# A nanobody against a LysR family regulator

The binder covers a mostly helical surface on a LysR family transcriptional regulator from Trinickia terrae, along with a loop near the start of the target chain. Binding effects are judged by computer from modelled structures, and neither the structures nor the outcomes are measured.

Target sequence: MTSTGCTPTVQLKIKLGPHALIGPGKIALLEAIQATGSISAASRATTMSYRKTRDLLEALNATFNAPVVMATKGGSKYGGTTLTPLGEMLVERYRDIEAASNRAAESALSDLLSSFISQASSD

Starting nanobody: QVQLVESGGGLVQSGDSLRLSCTASGRTYSITYMGWYRQAPGKRRELVADIIGSSDPHYADSVKGRFTISRDNTKDTVYLQMNSLKPEDTAVYYCNAFDSGTDRLYWGKGTQVTVSS

Co-folded model of the target and the binder:
């Protein structure tokens, strides 16, 4: 069996308090909004329903009691959306923590992958 | 770690056709979305077409009936067939892809399409 598949990785949920969880789905949504300029396009890009998208943004706003997105001036006739400074900081710091965590976990992830491959190839 | 490489851009005449392609390579898990965006000088990047999986395409109004997006899931490759090109289609065309296994959206470097009248 060849082992040319996925590289193991850590996905993080960051808990800032009992009701303050920031996970990869919320961050991916913010990144998609930043990149596409539209909540609607970001919903498609992340394969989330529009309702789920709005719920996640509301949850983030509630977590920090401040908006994570804002309207862009001079947007298209359908409007435009971008990240607030808070939204940008959340993405930056989450991805920084994620990268550092994956680097620190590299040896342990390799051990886990070896165990997984061994199970998959046992006949 | 994922790279997107676009190809197929160039200089063409109004009314001509071009076919763009873009392949997601590297350490991918599950590419569930691929799309094409474009940016003309002095303008914001705008969606042209995207596809969820291999069978759920969506198009900007300005390109409906002229452009067709398709995807080869076995190679994580997306195509954009651009027919009846107009000068207003002139832009840098960017590919993107979402990996639902890592929750990451990746962008290519872009390919220039220039349509002269």
């Amino acid at each position: 069996m060849t082992s040319t598949g996925c590289t193991p990785t850590v996905q993080l949920k960051i808990k800032l308090g009992p009701h303050a969880l920031i996970g990869p789905g919320k961050i991916a949504l913010l990144e998609a909004i930043q990149a596409t300029g539209s909540i609607s396009a970001a919903s498609r890009a992340t394969t989330m329903s529009y309702r789920k998208t709005r719920d996640l943004l509301e949850a983030l706003n509630a977590t920090f009691n401040a908006p994570v997105v804002m309207a862009t001036k001079g947007g298209s006739k359908y409007g435009g959306t971008t990240l607030t400074p808070l939204g940008e900081m959340l993405v930056e710091r989450y991805r920084d923590i994620e990268a550092a965590s994956n680097r620190a976990a590299e040896s342990a992830l390799s051990d886990l992958l070896s165990s997984f491959i061994s199970q998959a190839s046992s006949d | 770690q994922v790279q997107l490489v676009e190809s197929g851009g160039g200089l063409v005449q109004s009314g001509d056709s071009l076919r763009l392609s873009c392949t997601a390579s590297g350490r991918t898990y599950s590419i569930t979305y691929m799309g094409w965006y474009r940016q003309a000088p002095g303008k914001r990047r705008e969606l042209v077409a995207d596809i969820i999986g291999s069978s759920d395409p969506h198009y900007a109004d300005s390109v409906k009936g002229r452009f067709t997006i398709s995807r080869d899931n076995t190679k994580d490759t997306v195509y954009l067939q651009m027919n009846s090109l107009k000068p207003e289609d002139t832009a840098v065309y960017y590919c993107n892809a979402f990996d639902s296994g890592t929750d990451r959206l990746y962008w290519g470097k872009g390919t220039q399409v220039t349509v002269s009248s």

Residues are numbered sequentially along each chain, not by an antibody scheme. Every swap is in the nanobody, and each design is compared with the parent sequence, the best one up to that point. Swaps come in groups, so any explanation of an outcome is an inference.

## The binding loops and the helical face

What happens with Tyr29 to Phe, Asp103 to Thr and Leu105 to Pro? In CDR1, Tyr29 grazes the target's Cys6. In CDR3, Asp103 hydrogen-bonds to target Gln11, rests on Pro24 and makes a backbone bond with Arg95, while Leu105 lies against target Ala32.

Predicted affinity is lower, and the model finds no reliable placement for the binder. Proline may distort CDR3, though the other swaps could contribute.

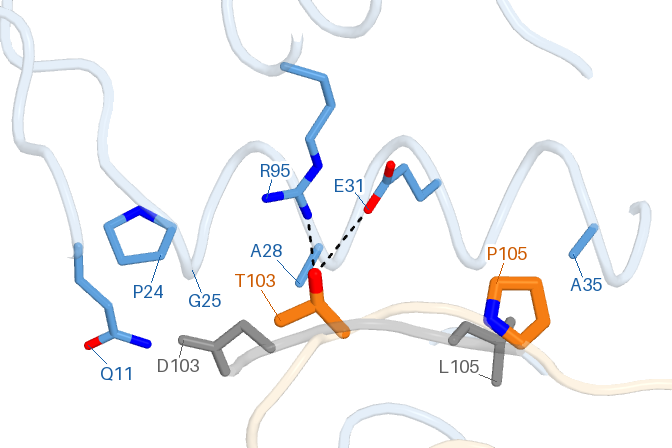
Asp103 to Thr and Leu105 to Pro near target Gln11, Pro24 and Arg95, with old side chains gray, new ones orange and target residues blue. Here and below, any dashes link polar atoms that lie close in one sampled model; the description keeps to bonds found in a majority of the models.

How do Asp50 to His, Phe98 to Trp and Thr102 to Asp fare? Asp50, in CDR2, forms a salt bridge with the target's Arg44. In CDR3, Phe98 covers target Ala28, Ala45 and Thr46, and Thr102 brushes Gln11.

The calculation strongly disfavors this design and leaves its pose uncertain. Histidine gives up the negative charge facing Arg44, and tryptophan may be too large for the alanine patch.

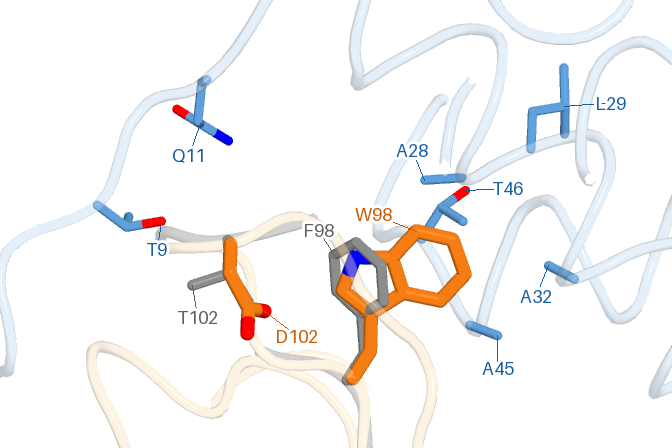
Phe98 to Trp and Thr102 to Asp, overlaid on the parent pose near target Gln11, Ala28 and Ala45.

What about Tyr29 to Phe, Asp56 to Glu and His58 to Tyr? Tyr29 skims the target's Cys6. In CDR2, Asp56 has a backbone hydrogen bond with target Arg44, and His58 leans on the same arginine.

The predicted loss is large, with no dependable pose. The swaps are chemically mild, but two enlarge side chains beside Arg44, where room may be limited.

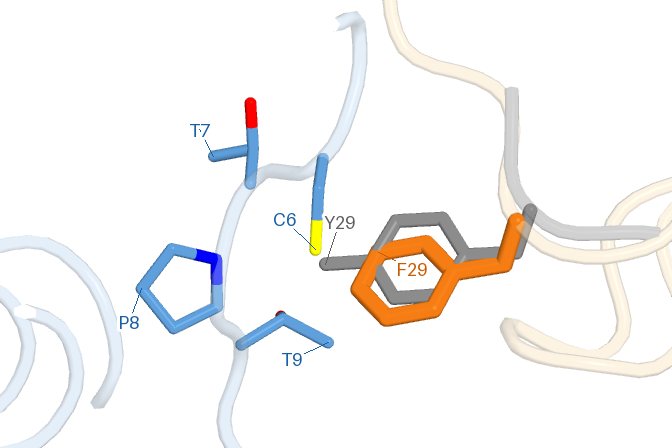
Tyr29 to Phe beside target Cys6, Thr7, Pro8 and Thr9.

What if Tyr29 to Phe and His58 to Tyr come with Thr102 to Ser instead? The original residues touch the target at Cys6, Arg44 and Gln11 respectively, the first and last only faintly.

By the model, this design is much less likely to bind, and it cannot be placed with confidence. Since Asp56 is intact, suspicion falls on the two swaps shared with the previous design, without separating them.

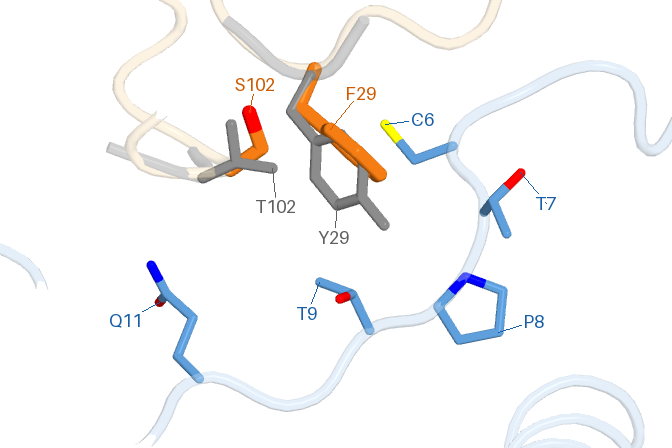
Thr102 to Ser and Tyr29 to Phe, overlaid on the parent pose near target Cys6, Thr9 and Gln11.

What follows from Pro57 to Arg, Phe98 to Tyr and Arg104 to Asn? Pro57 hardly reaches the target's Arg44, and Phe98 sits on the alanine patch. Arg104, in CDR3, pairs with target Glu98 while lying against the like-charged Arg95.

The modelled interface deteriorates sharply, leaving no trustworthy pose. Asparagine cannot keep the salt bridge, tyrosine brings a hydroxyl to a largely nonpolar spot, and the new arginine may repel Arg44.

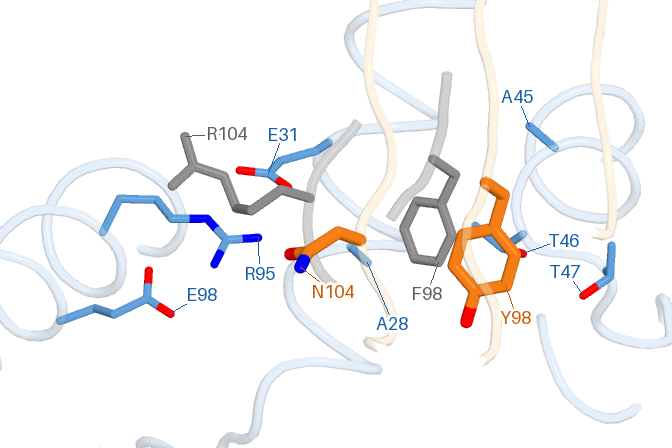
Phe98 to Tyr and Arg104 to Asn near target Ala28, Ala45, Arg95 and Glu98.

Where do Arg27 to His, Tyr29 to Phe and Phe98 to Gln lead? Arg27, in CDR1, rests on and hydrogen-bonds to the target's Thr7. Tyr29 is just within reach of target Cys6, and Phe98 covers Ala28, Ala45 and Thr46.

Predicted affinity is far lower, and the binder's position is unresolved. A flexible, polar glutamine is probably a poor substitute for a flat ring on this patch.

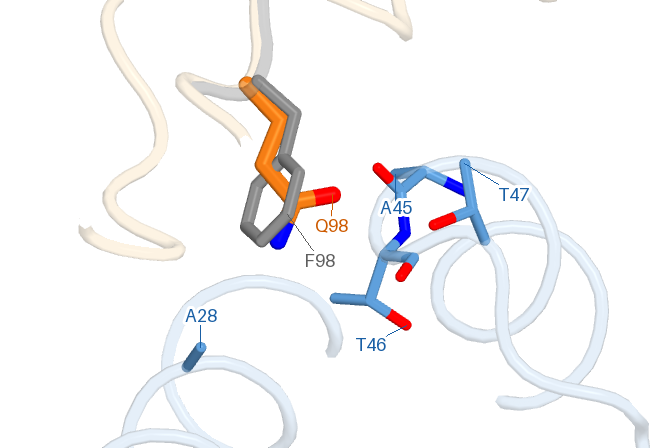
Phe98 to Gln, overlaid on the parent pose near target Ala28, Ala45 and Thr46.

How does the model treat Tyr29 to Thr, Asp50 to Asn and His58 to Met? Tyr29 has only its faint contact with the target's Cys6, whereas Asp50 and His58 both press on target Arg44.

It predicts a large loss and settles on no pose. Asparagine has the shape of aspartate without the charge, so the missing salt bridge is a plausible cause.

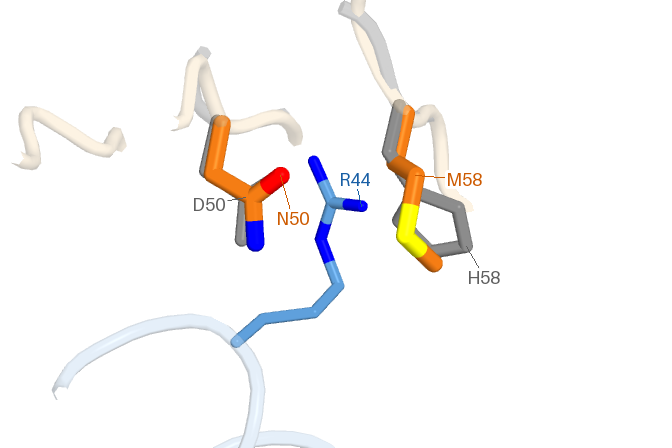
Asp50 to Asn and His58 to Met, overlaid on the parent pose around target Arg44.

## CDR3 and its neighbors

What comes of Arg27 to Gln, Asp103 to Val and Arg104 to Glu? Arg27 bonds to the target's Thr7, Asp103 engages target Gln11, Pro24 and Arg95, and Arg104 pairs with target Glu98.

The design is disfavored by the calculation. Gln27 lies on target Gly5 and Cys6, and Val103 keeps only the Pro24 contact. Glu104 puts a negative charge beside target Glu98, likely turning attraction into repulsion.

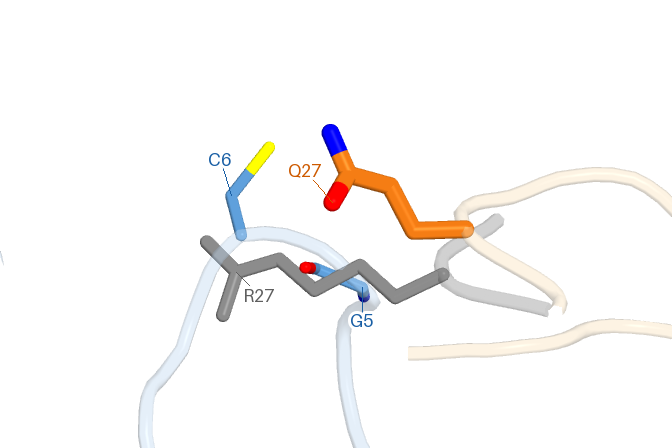
Arg27 to Gln near target Gly5 and Cys6, with the parent overlaid on the new pose.

What do Gly101 to Phe, Thr102 to Tyr and Asp103 to Lys do? Gly101 and Thr102 scarcely meet the target's Gln11. Asp103 hydrogen-bonds to it and also contacts target Pro24 and Arg95.

Predicted affinity is higher, and this becomes the parent sequence. Phe101 rests on target Cys6 and makes a backbone bond with Gln11, while Tyr102 lies on Thr9 and bonds to the Thr7 backbone. Lys103 keeps the Pro24 and Arg95 contacts but drops the Gln11 bond, and Asp56 loses its bond with target Arg44. The rings probably help by covering a loop that the small residues left mostly bare.

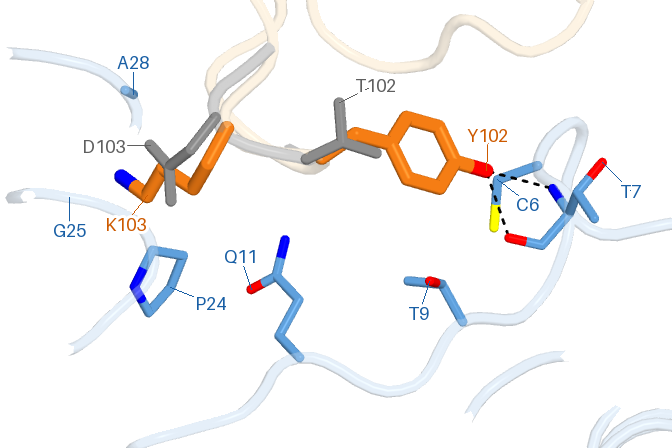
Asp103 to Lys and Thr102 to Tyr near target Thr7, Thr9, Gln11 and Pro24.

What is the effect of Tyr29 to Ser, His58 to Gly and Leu105 to Phe? In this parent, Tyr29 lies against the target's Cys6, His58 against Arg44 and Leu105 against Ala32.

The modelled interface improves, and all three swaps carry forward. Ser29 makes no lasting contact and Gly58 very little, but Phe105 spreads over target Glu31, Ala32 and Ala45. Asp56 regains its backbone bond with target Arg44 and adds a salt bridge, and framework Tyr37 reaches target Ala35. Some packing by binder Tyr33, Phe98 and Arg104 is lost. The ring may cover the helices better than leucine, and glycine may leave room for the acid to meet Arg44.

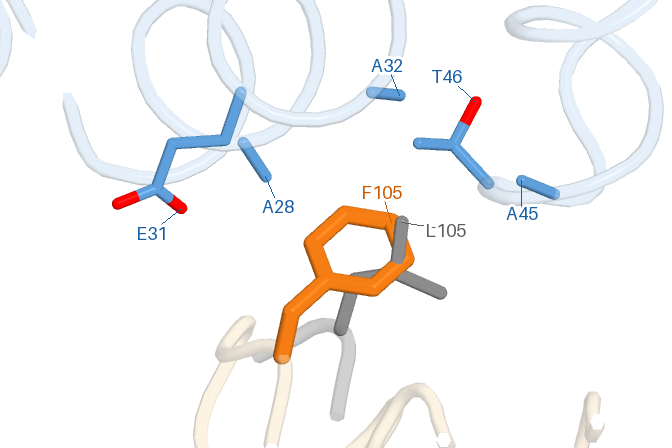
Leu105 to Phe near target Ala28, Glu31, Ala32 and Ala45.

What happens with Ile52 to Val, Phe98 to Ser and Arg104 to Ile? Ile52, in CDR2, rests on the target's Arg44, and Phe98 on Ala28 and Thr46. Arg104 pairs with target Glu98, close to Arg95.

Predicted affinity falls steeply. Val52 still meets Arg44, Ser98 trades the ring's packing for a bond to the target's Ala45 backbone, and Ile104 has no stable partner. That bond seems unable to make up for the lost nonpolar cover and salt bridge.

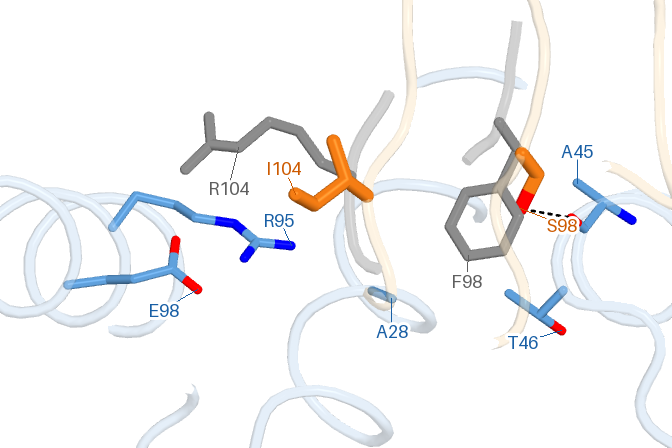
Phe98 to Ser and Arg104 to Ile near target Ala28, Ala45, Thr46 and Glu98.

## CDR1 and the target's loops

How do Arg27 to Phe, Tyr33 to Asn and Pro57 to Thr turn out? Arg27 now lies on the target's Gly5 and Cys6 and bonds to the Gly5 backbone. Tyr33, in CDR1, rests on target Ala45, and Pro57 grazes Arg44.

The calculation favors this design, making it the parent sequence. Phe27 keeps the packing without the bond, and Thr57 remains peripheral. Asn33 keeps the Ala45 contact and bonds to the target's Arg44 backbone. Binder Thr32 and Ile52 both gain contact with target Thr47, Thr32 with a hydrogen bond. The smaller residue at 33 may let the loops settle closer.

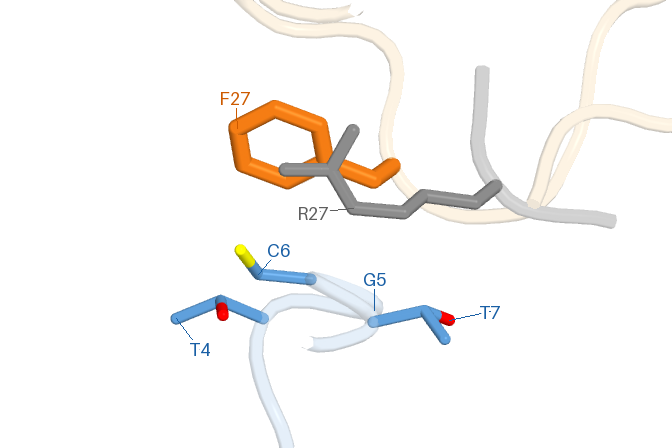
Arg27 to Phe beside target Thr4, Gly5, Cys6 and Thr7.

What if Phe27 to Arg, Asn33 to Tyr and Lys103 to Asp restore the original residues? Phe27 covers the target's Gly5 and Cys6, Asn33 meets Arg44 and Ala45, and Lys103 meets Pro24 and Arg95.

The model rates this design far less likely to bind. Arg27 bonds to target Gly5 and Thr7, and Asp103 recovers its Gln11 bond. However, Tyr33 lacks the Arg44 bond, Thr32 leaves target Thr47, and Phe101 loses its backbone bond with Gln11. The bonds lost may matter more than those regained.

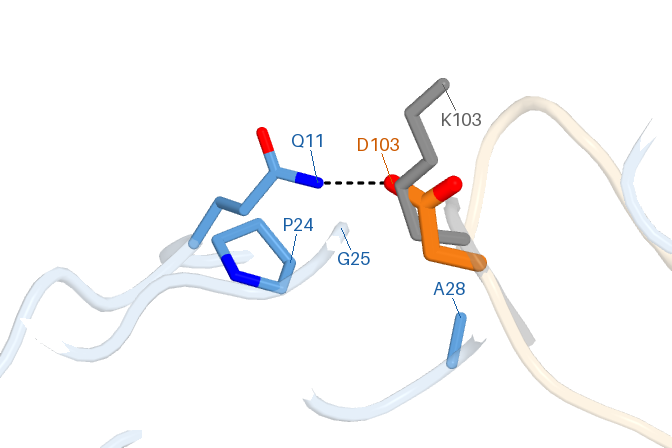
Lys103 to Asp near target Gln11, Pro24, Gly25 and Ala28.

## Around Arg44 and the adjoining surface

What results from Ile52 to Asp, Gly58 to Glu and Lys103 to Trp? Ile52 spans the target's Arg44 and Thr47, Gly58 is barely in range of Arg44, and Lys103 contacts Pro24 and Arg95.

A large predicted loss follows, with no credible pose. Extra acids might seem to suit Arg44, but they remove a nonpolar contact and crowd the binder's Asp50 and Asp56. Tryptophan may also fit poorly beside Pro24.

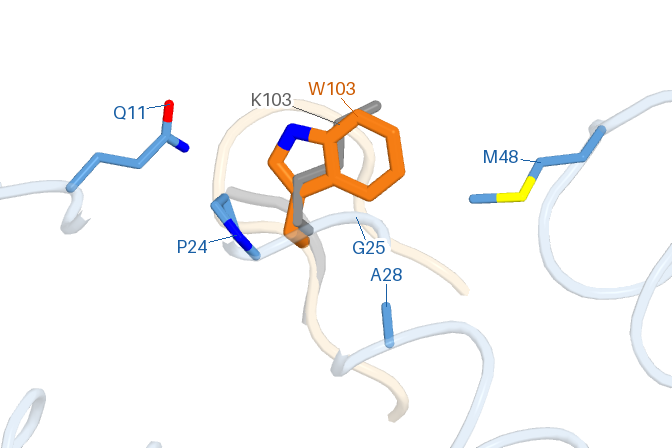
Lys103 to Trp near target Gln11, Pro24 and Met48.

What about Asp50 to Glu, Ile52 to Val and Tyr102 to Pro? Asp50 pairs with the target's Arg44, Ile52 rests on Arg44 and Thr47, and Tyr102 engages Thr7, Thr9 and Gln11.

The modelled interface deteriorates badly. Glu50 keeps the salt bridge, but Val52 only skims Thr47, and Pro102 retains just Gln11. Phe27 and Phe101 gain packing on the target's N-terminal loop, while Thr32 leaves target Thr47 and Asn33 leaves Ala45. Charge pairing apparently cannot offset the looser fit.

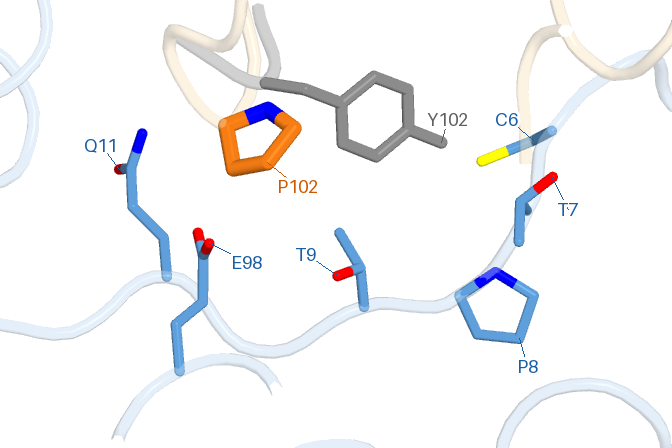
Tyr102 to Pro near target Thr7, Thr9 and Gln11.

How do Thr32 to Arg, Ile52 to Leu and Phe105 to Tyr fare? Thr32 hydrogen-bonds to the target's Thr47, and Ile52 lies on Arg44 and Thr47. Phe105 now covers target Ala28, Glu31, Ala32, Ala45 and Thr46.

Predicted affinity is much lower. Arg32 and Leu52 make only glancing contact, and Tyr105 loses Ala28 and Thr46. Even leucine, an isomer of isoleucine, packs less well in this design, which suggests that exact shape matters.

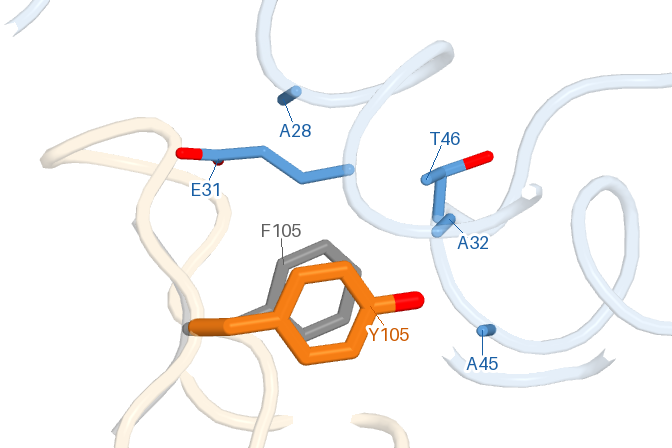
Phe105 to Tyr near target Ala28, Glu31, Ala32, Ala45 and Thr46.

What do Gly26 to Ser, Asn33 to Asp and Phe105 to Trp bring? Gly26, in CDR1, brushes the target's Thr4 and Gly5. Asn33 bonds to the Arg44 backbone and rests on Ala45, and Phe105 covers the helical patch.

The design is heavily disfavored by the calculation, and its placement is uncertain. Aspartate lacks asparagine's side-chain hydrogen-bond donor, and tryptophan may overfill the patch.

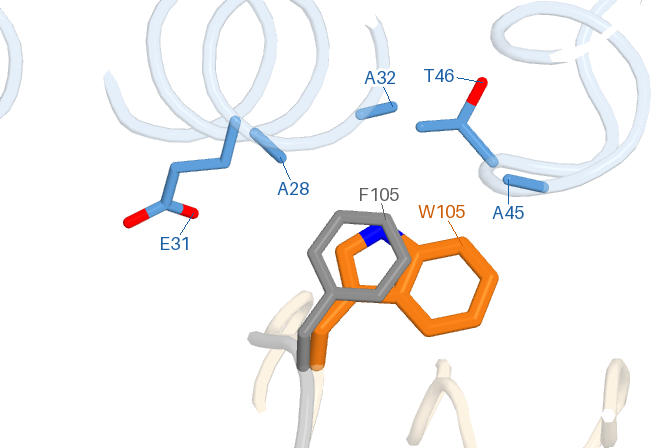
Phe105 to Trp, overlaid on the parent pose near target Ala28, Ala32 and Ala45.

Where do Phe27 to Arg, Asp50 to Leu and Tyr102 to Phe lead? Phe27 lies on the target's Gly5 and Cys6, and Asp50 pairs with Arg44. Tyr102 bonds to the Thr7 backbone and also meets Thr9 and Gln11.

The predicted loss is large. Arg27 keeps only Cys6, Leu50 touches Arg44 without a salt bridge, and Phe102, lacking the hydroxyl, drops the Thr7 bond. Thr32 leaves target Thr47, and Asn33 trades its packing on target Ala45 for a bond to that backbone. Nonpolar contact seems a poor replacement for the polar links at 50 and 102.

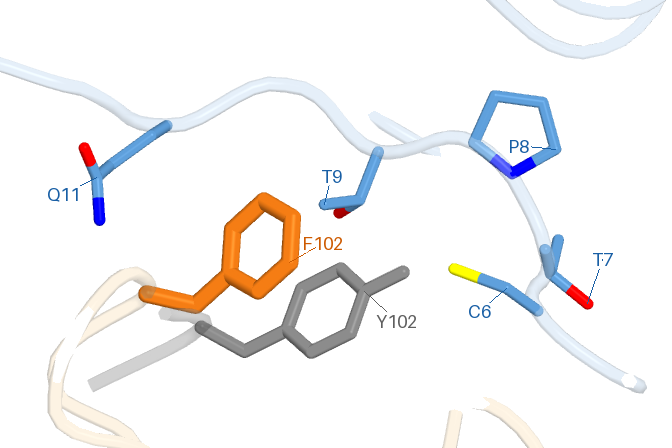
Tyr102 to Phe near target Thr7, Thr9 and Gln11.

## What the target asks of a binder

The best design overall carries Phe27, Ser29, Asn33, Thr57, Gly58, Phe101, Tyr102, Lys103 and Phe105. Its predicted affinity is far higher than that of the starting nanobody, and the model is confident in its interface.

Final nanobody: QVQLVESGGGLVQSGDSLRLSCTASGFTSSITNMGWYRQAPGKRRELVADIIGSSDTGYADSVKGRFTISRDNTKDTVYLQMNSLKPEDTAVYYCNAFDSFYKRFYWGKGTQVTVSS

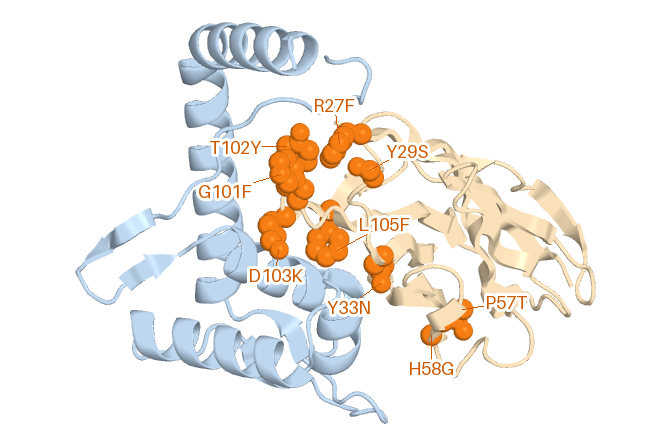
The whole final complex, with the target pale blue, the binder pale orange and side chains that differ from the start shown as orange spheres.

No swap is tested alone, so these preferences are patterns across designs. Around the target's Arg44, the predictions favor aspartates at binder positions 50 and 56, isoleucine at 52 and glycine at 58. A small, neutral hydrogen-bonding residue at 33 reaches the Arg44 backbone, and Thr32 meets target Thr47.

On the alanine-rich helices, they favor phenylalanine at binder positions 98 and 105, with framework Tyr37 and Trp107 alongside. On the target's N-terminal loop, they favor rings at 27, 101 and 102, with tyrosine's hydroxyl at 102. Lys103 lies against target Pro24, and Arg104 supplies a positive charge for target Glu98.

The calculation disfavors designs that remove the charge at 50 or 104, reshape Ile52 or crowd Arg44 with bulk or extra acids. It likewise disfavors those that put a larger or more polar side chain at 98 or 105, or a proline at 102 or 105.